# A nanobody against a bacterial NIPSNAP domain-containing protein

The starting design was a 125-residue nanobody modelled against a bacterial NIPSNAP domain-containing protein. All structures and binding effects described here were computed, and none was measured.

Target sequence: MDWGLHERKEGAMIVELRTYRLKAGCCEAFLEAFRAKSMPAHAEIGMKIAGPWVSLEEPDTFFFMRGFPDMESREPMKAKFYEGELWKRELEAQLMPMIVSYEVVLVEMREDGVKWT

Starting nanobody: QVQLVESGGGSVQAGGSLRLSCVASGDVYRLEVMGWFRQAPGKEREGVAALNPSFKNTYYADSVKGRFTVSLDNAKNTVYLQMNSLKPEDTALYYCAAAKIFNPNYLGEEYVDYWGQGTQVTVSA

This is the structural model for those sequences.
Amino acid sequence: MDWGLHERKEGAMIVELRTYRLKAGCCEAFLEAFRAKSMPAHAEIGMKIAGPWVSLEEPDTFFFMRGFPDMESREPMKAKFYEGELWKRELEAQLMPMIVSYEVVLVEMREDGVKWT
Amino acid sequence: QVQLVESGGGSVQAGGSLRLSCVASGDVYRLEVMGWFRQAPGKEREGVAALNPSFKNTYYADSVKGRFTVSLDNAKNTVYLQMNSLKPEDTALYYCAAAKIFNPNYLGEEYVDYWGQGTQVTVSA
Repeated sequence: MDWGLHERKEGAMIVELRTYRLKAGCCEAFLEAFRAKSMPAHAEIGMKIAGPWVSLEEPDTFFFMRGFPDMESREPMKAKFYEGELWKRELEAQLMPMIVSYEVVLVEMREDGVKWT
Repeated sequence: QVQLVESGGGSVQAGGSLRLSCVASGDVYRLEVMGWFRQAPGKEREGVAALNPSFKNTYYADSVKGRFTVSLDNAKNTVYLQMNSLKPEDTALYYCAAAKIFNPNYLGEEYVDYWGQGTQVTVSA
């Protein structure tokens, strides 16, 4: 019986596991803009978000997941956000100065394995 | 792993133009910074131009602003350096460079994860 393979293929998605390290004291301000502006804009484009979560171990460090239906859609959907007016006219200038670094790890997972916001 | 292969170097007279290409292969979807460094004879390697593939931001050393343009063709995984109004002081070995971790100081080589082997650019007076 091959139940799990067929059903696991349905609902699979590509997810970015993202870690952001911010300048000292910037985490609250960054996340305020992230929740208020970045997350709604991502949802409108169809990118899913889980988190953000603040690190218990490293100061001014947070994590989130950004989900896409498949690998082919990832670059076009990112382009809609980063080439859009919200990013270019507002968020780039507000957010980029706060970033020390960020990392991205790509994984495949089931959509129902994460509670998206 | 990522491999970077440069091409397009050569000799030109001052005032001329060249376009460098760097084809990236392997785990290219992991790259958050791509760009160019150069090393002139007897000098330290220095950052020239860089871009962030996701944010589309571009950055340039002061010595090349207005003359050089970095760009990316995602479909070909190729980063370009268009070099216009070349001067003899632009003579150097040009390296493609890439990083997995975004850092705003992307013209600093301490953050580079992958290097190409370099392509020579020679500008005669």

Numbering runs sequentially along each chain, without an antibody scheme. The nanobody lay across the target's strands and neighbouring helices. In CDR1, Y29 rested on target L106, and E32 hydrogen-bonded to target Y102. In CDR2, N52, S54 and N57 hydrogen-bonded to target Y102, K78 and E92 respectively, while F55 nestled among target Y82, W87, M96 and Y102. In CDR3, F102 touched target M96, I99 and Y102 and formed a backbone hydrogen bond with that tyrosine. Beside it, I101 met target E103 and P104 met target V100.

Each round changed the best design so far, called the parent.

## Round 1: F55→L and F102→R

With F55→L and F102→R, predicted affinity fell sharply. The complex could no longer be modelled reliably. Both phenylalanines had leaned on target M96 and Y102, and a smaller leucine and a charged arginine may have covered that greasy surface poorly. Their effects could not be separated, and the parent was kept.

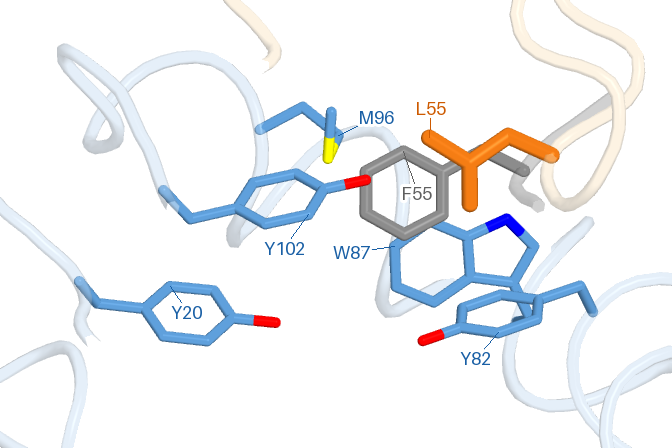
F55→L near target Y82, W87, M96 and Y102, with the old side chain gray, the new one orange and target residues blue. Each close-up shows one of several predicted models, with close polar atoms joined by dashes; the discussion ignores those that don't recur across predictions.

## Round 2: Y29→E and F102→V

The changes Y29→E and F102→V brought a large fall in predicted affinity. No dependable pose emerged. Glutamate is an unlikely partner for target L106, and valine lacks the ring that had reached target M96 and I99. Either loss could have mattered, and both changes were dropped.

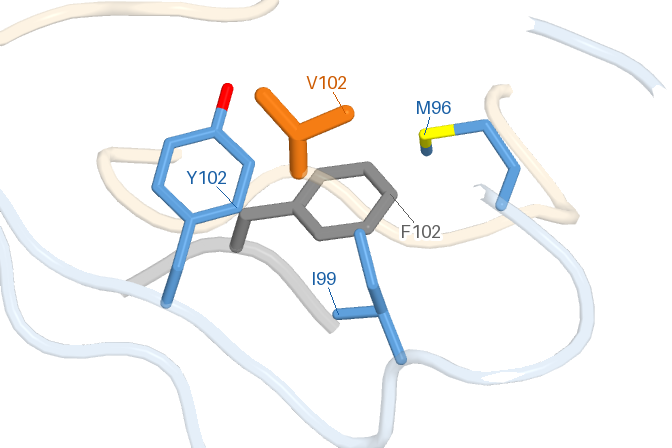
F102→V beside target M96, I99 and Y102.

## Round 3: F55→K and Y59→L

After F55→K and Y59→L, predicted affinity held about level. The nanobody, however, sat differently. K55 kept none of the phenylalanine's hydrophobic contacts, and L59 lost the tyrosine's faint touch on target M96. The contacts did not explain the level result, which was no evidence that lysine suited the original pocket. The parent stayed.

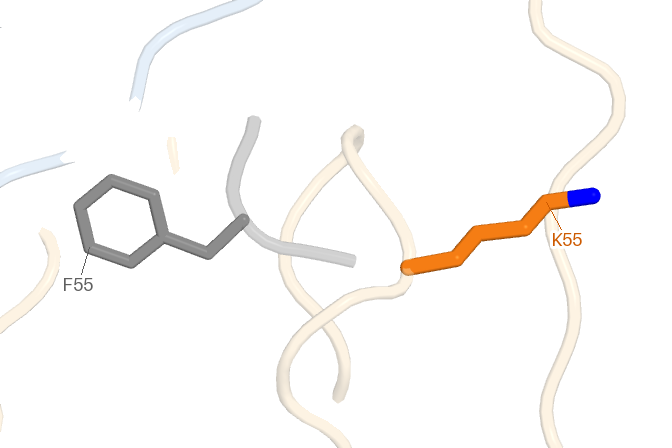
F55→K, with the old binder laid onto the new pose and no target residue near enough to draw.

## Round 4: S54→E and F102→Y

Predicted affinity rose with S54→E and F102→Y. Serine had only hydrogen-bonded to target K78, whereas the longer, acidic E54 formed salt bridges with target R18, R66 and K78 and hydrogen-bonded to Y82, despite the like charge of target E16 nearby. The binder's Y102 preserved the phenylalanine's contacts. Charge pairing offered a plausible explanation, although neither change was tested alone. This design became the parent.

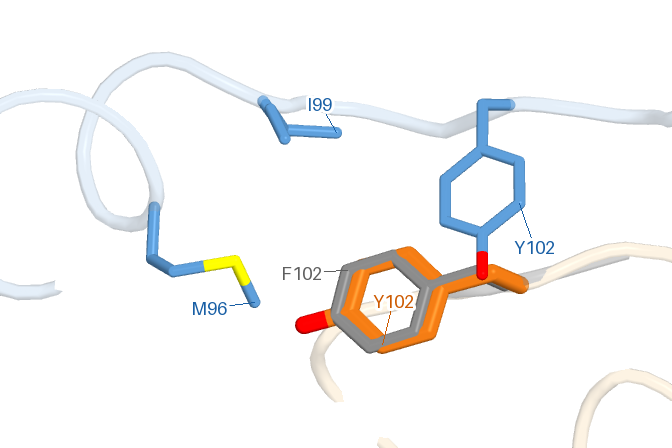
F102→Y against target M96, I99 and Y102.

## Round 5: E32→R and E54→S

Combining E32→R with E54→S made predicted affinity fall steeply. The pose became uncertain. Serine gave up the salt bridges, and arginine put a long cation where E32 had contacted target Y102 and V104. Since the starting design had docked with S54, suspicion leaned toward R32 or the combination. Neither change was kept.

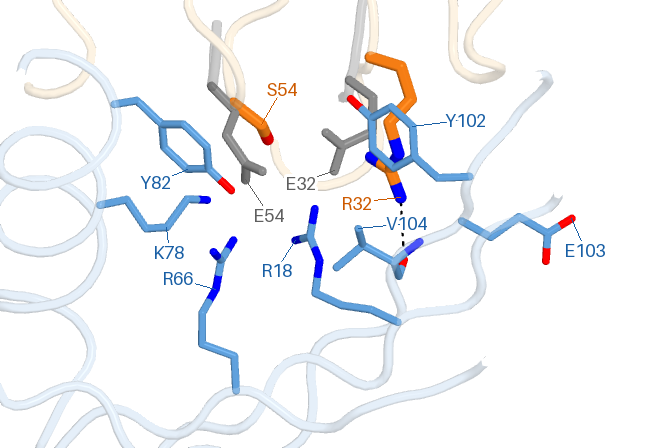
E54→S and E32→R among target R18, R66, K78, Y82, Y102 and V104.

## Round 6: R30→L and I101→V

R30→L and I101→V left predicted affinity essentially unchanged. Binder position 30 made no lasting contact with either side chain, and V101 still touched target E103. Elsewhere, F55 gained a backbone hydrogen bond to target W87 and K56 a salt bridge to target E83, without net benefit. The parent was retained.

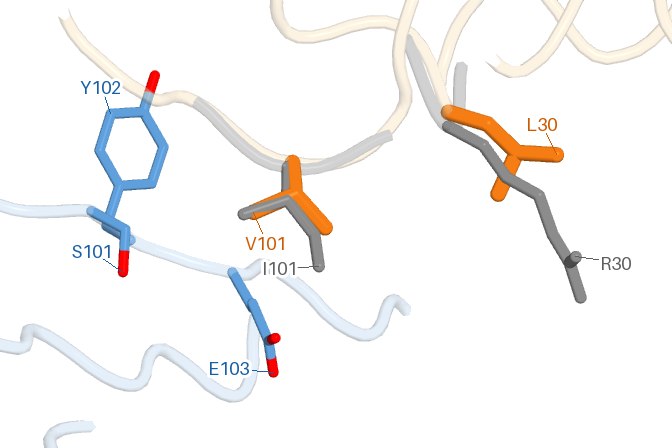
I101→V and R30→L, shown with target S101, Y102 and E103.

## Round 7: E54→F and F55→Y

A large fall in predicted affinity followed E54→F and F55→Y. The nanobody could not be placed with certainty. A bulky, uncharged ring at 54 could not replace the salt bridges and may have crowded the target's basic cluster. The hydroxyl added at 55 was chemically milder, but its share was unknown. The pair was discarded.

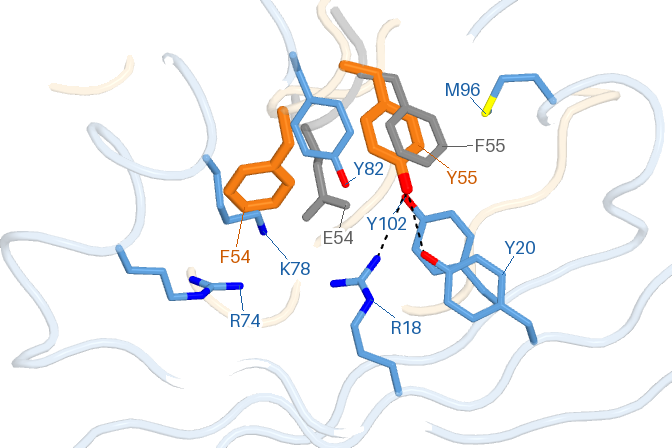
F55→Y and E54→F near target R18, Y20, K78, Y82, M96 and Y102.

## Round 8: Y102→E

The binder's Y102→E, made alone, caused predicted affinity to fall sharply. Glutamate held neither the ring's contacts with target M96, I99 and Y102 nor the backbone bond. I101 also left target E103, and new contacts from F55 and K56 did not compensate. The hydrophobic patch apparently disfavored a carboxylate in place of a ring, and the parent stood.

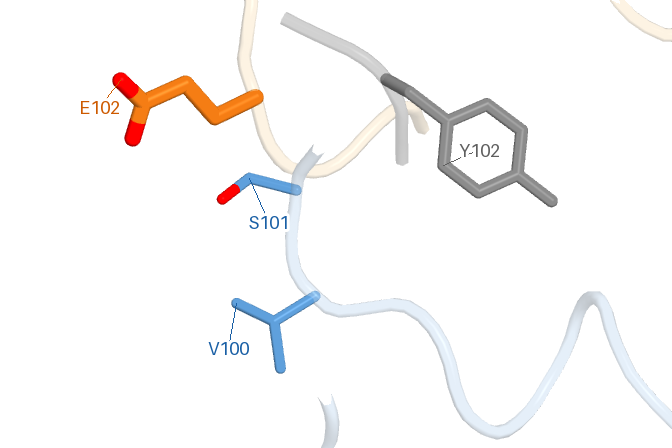
Binder Y102→E near target V100 and S101, with the old binder laid onto the new pose.

## Round 9: Y102→R and N103→Y

When the binder received Y102→R and N103→Y, predicted affinity fell. R102 kept the backbone bond and contact with target Y102 but lost M96 and I99, which binder P104 now touched. Y103 lay against target S101, which asparagine had only grazed, and E54 lost its bond to target Y82. Arginine's long aliphatic stem may have been a partial substitute for the ring. The changes were set aside.

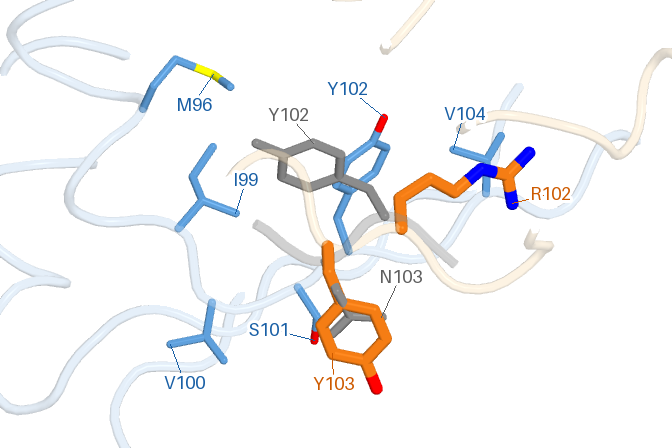
Binder Y102→R and N103→Y along target M96, I99, V100, S101 and Y102.

## Round 10: F55→Y and N103→F

Predicted affinity scarcely moved with F55→Y and N103→F. Y55 retained the phenylalanine's neighbours and added a hydrogen bond to target Y20, while F103 settled against target S101. The pocket seemed to accept either ring at 55, which pointed to F54 as the likelier difficulty in round 7. The parent remained.

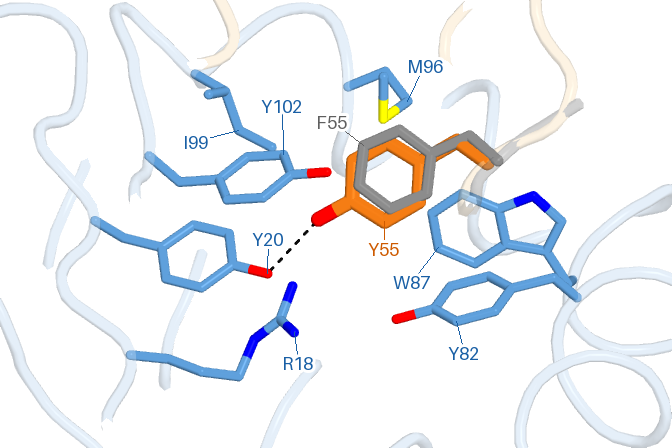
F55→Y among target Y20, Y82, W87, M96 and Y102.

## Round 11: P104→Y

The single change P104→Y produced a rise in predicted affinity. Y104 kept proline's contact with target V100 and added a backbone hydrogen bond to it. Proline has no amide hydrogen to donate, so the gain may have owed more to the freed backbone than to the ring. F55 also bonded through its backbone to target W87, K56 paired with target E83, and binder Y102 reached target S101. This became the parent.

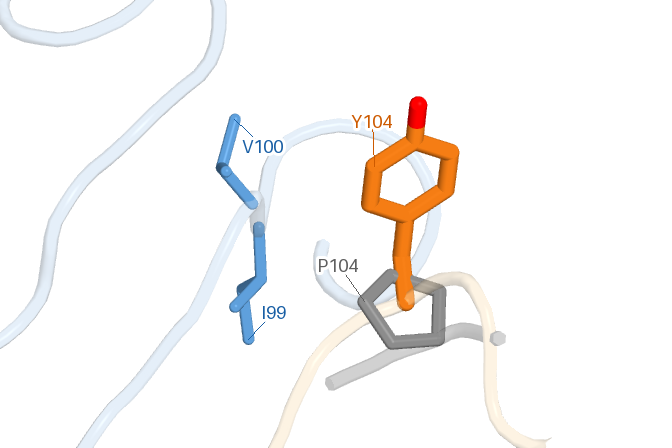
P104→Y next to target I99 and V100.

## Round 12: N52→M and Y102→V

With the binder changes N52→M and Y102→V, predicted affinity fell a long way. Methionine traded asparagine's hydrogen bond to target Y102 for contact with target M96. Valine kept the backbone bond but no longer reached target M96, I99 or S101. Both a missing polar anchor and a shortened side chain could have contributed, and neither change went forward.

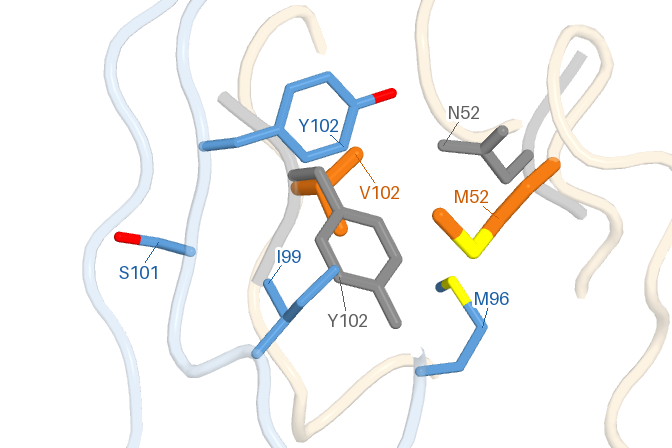
Binder Y102→V and N52→M with target M96, I99, S101 and Y102.

## Round 13: E54→Q and Y102→H

E54→Q and Y102→H in the binder led to a steep fall in predicted affinity. No trustworthy pose remained. Glutamine kept glutamate's shape without the charge needed for salt bridges, and histidine offered a smaller, more polar ring to the patch around target M96. The blame could not be divided, and the parent was kept.

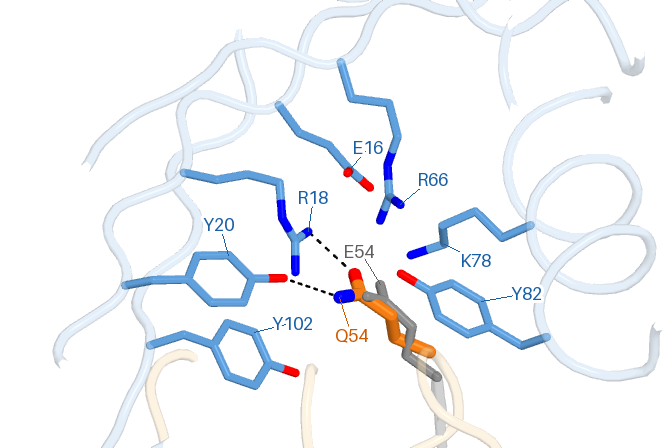
E54→Q near target E16, R18, R66, K78 and Y82.

## Round 14: I101→L and Y104→L

Predicted affinity fell heavily after I101→L and Y104→L. L101 still touched target E103, and L104 kept both the contact and the backbone bond with target V100. Between them, however, binder Y102 lost its backbone bond to target Y102. The loop may have shifted against the strand, though which leucine was responsible was unclear. Both were dropped.

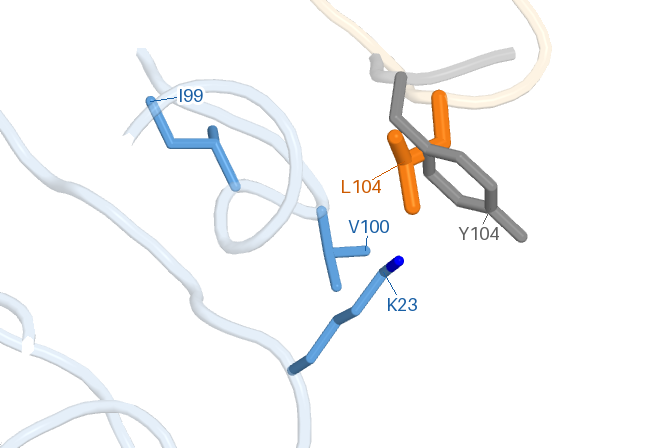
Y104→L beside target K23, I99 and V100.

## Round 15: E54→S and Y104→V

The pair E54→S and Y104→V left predicted affinity about where it was. V104 preserved the backbone bond to target V100, while S54 exchanged the salt bridges for a hydrogen bond to target K78. The contacts did not explain why that loss cost so little. Neither E54 nor a ring at 104 appeared indispensable here, but the parent stayed.

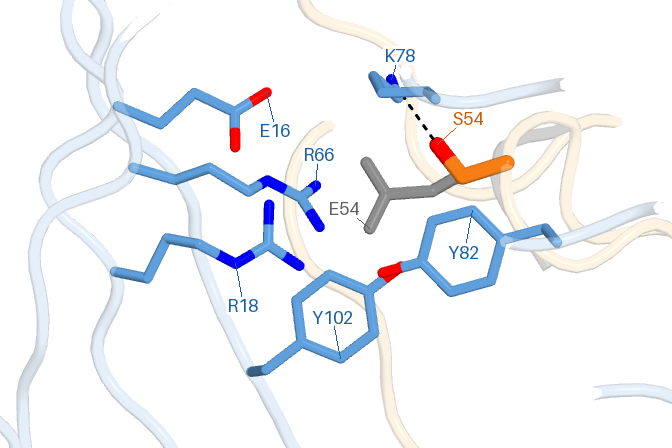
E54→S facing target E16, R18, R66, K78 and Y82.

## Round 16: E32→Q and N103→H

With E32→Q and N103→H, predicted affinity rose. Q32 kept the hydrogen bond to target Y102 and rested on target V104, while H103 lay against target V100 and S101, which asparagine had merely brushed. E54's hydrogen bond moved from target Y82 to target Y102, and binder Y102 lost touch with target S101. Shedding a charge beside a hydrophobic surface or covering the strand more fully could have helped. Both changes were carried forward.

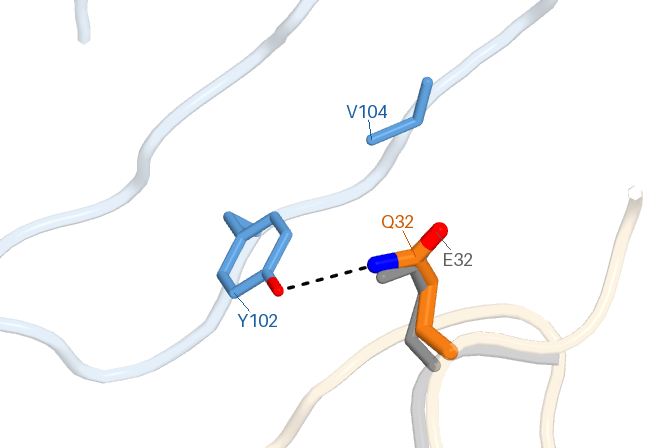
E32→Q beside target Y102 and V104.

## The final design and what the target wants

The round 16 design was the best overall. It carried E32→Q, S54→E, F102→Y, N103→H and P104→Y, with a confidently modelled interface and a predicted affinity far above the start.

Final nanobody: QVQLVESGGGSVQAGGSLRLSCVASGDVYRLQVMGWFRQAPGKEREGVAALNPEFKNTYYADSVKGRFTVSLDNAKNTVYLQMNSLKPEDTALYYCAAAKIYHYNYLGEEYVDYWGQGTQVTVSA

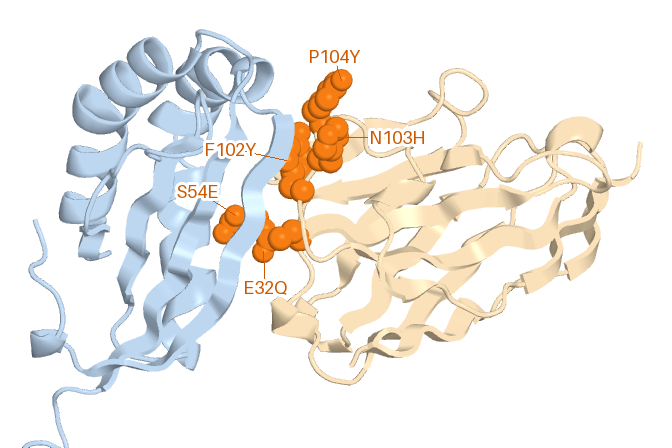
The whole final complex, with the target pale blue, the binder pale orange and side chains that differ from the start as orange spheres.

The predictions favored phenylalanine or tyrosine at binder positions 55 and 102, covering the hydrophobic surface around target M96 and Y102. They also favored backbone pairing of binder 102 with target Y102 and of binder 104 with target V100. Position 104 appeared to need a residue able to donate that bond, with tyrosine retained and valine tolerated in one pairing.

Around this core, the favored design placed glutamate at 54 toward target R18, R66 and K78, although serine could also serve. Asparagine at 52 and glutamine at 32 hydrogen-bonded to target Y102, isoleucine at 101 met target E103, and histidine at 103 lay along the strand.

The clearest thing to avoid was glutamate at binder 102. Designs with arginine, valine or histidine there also fell in predicted affinity, as did those with arginine at 32, phenylalanine or glutamine at 54, or leucines at both 101 and 104, though each of these came from a paired change.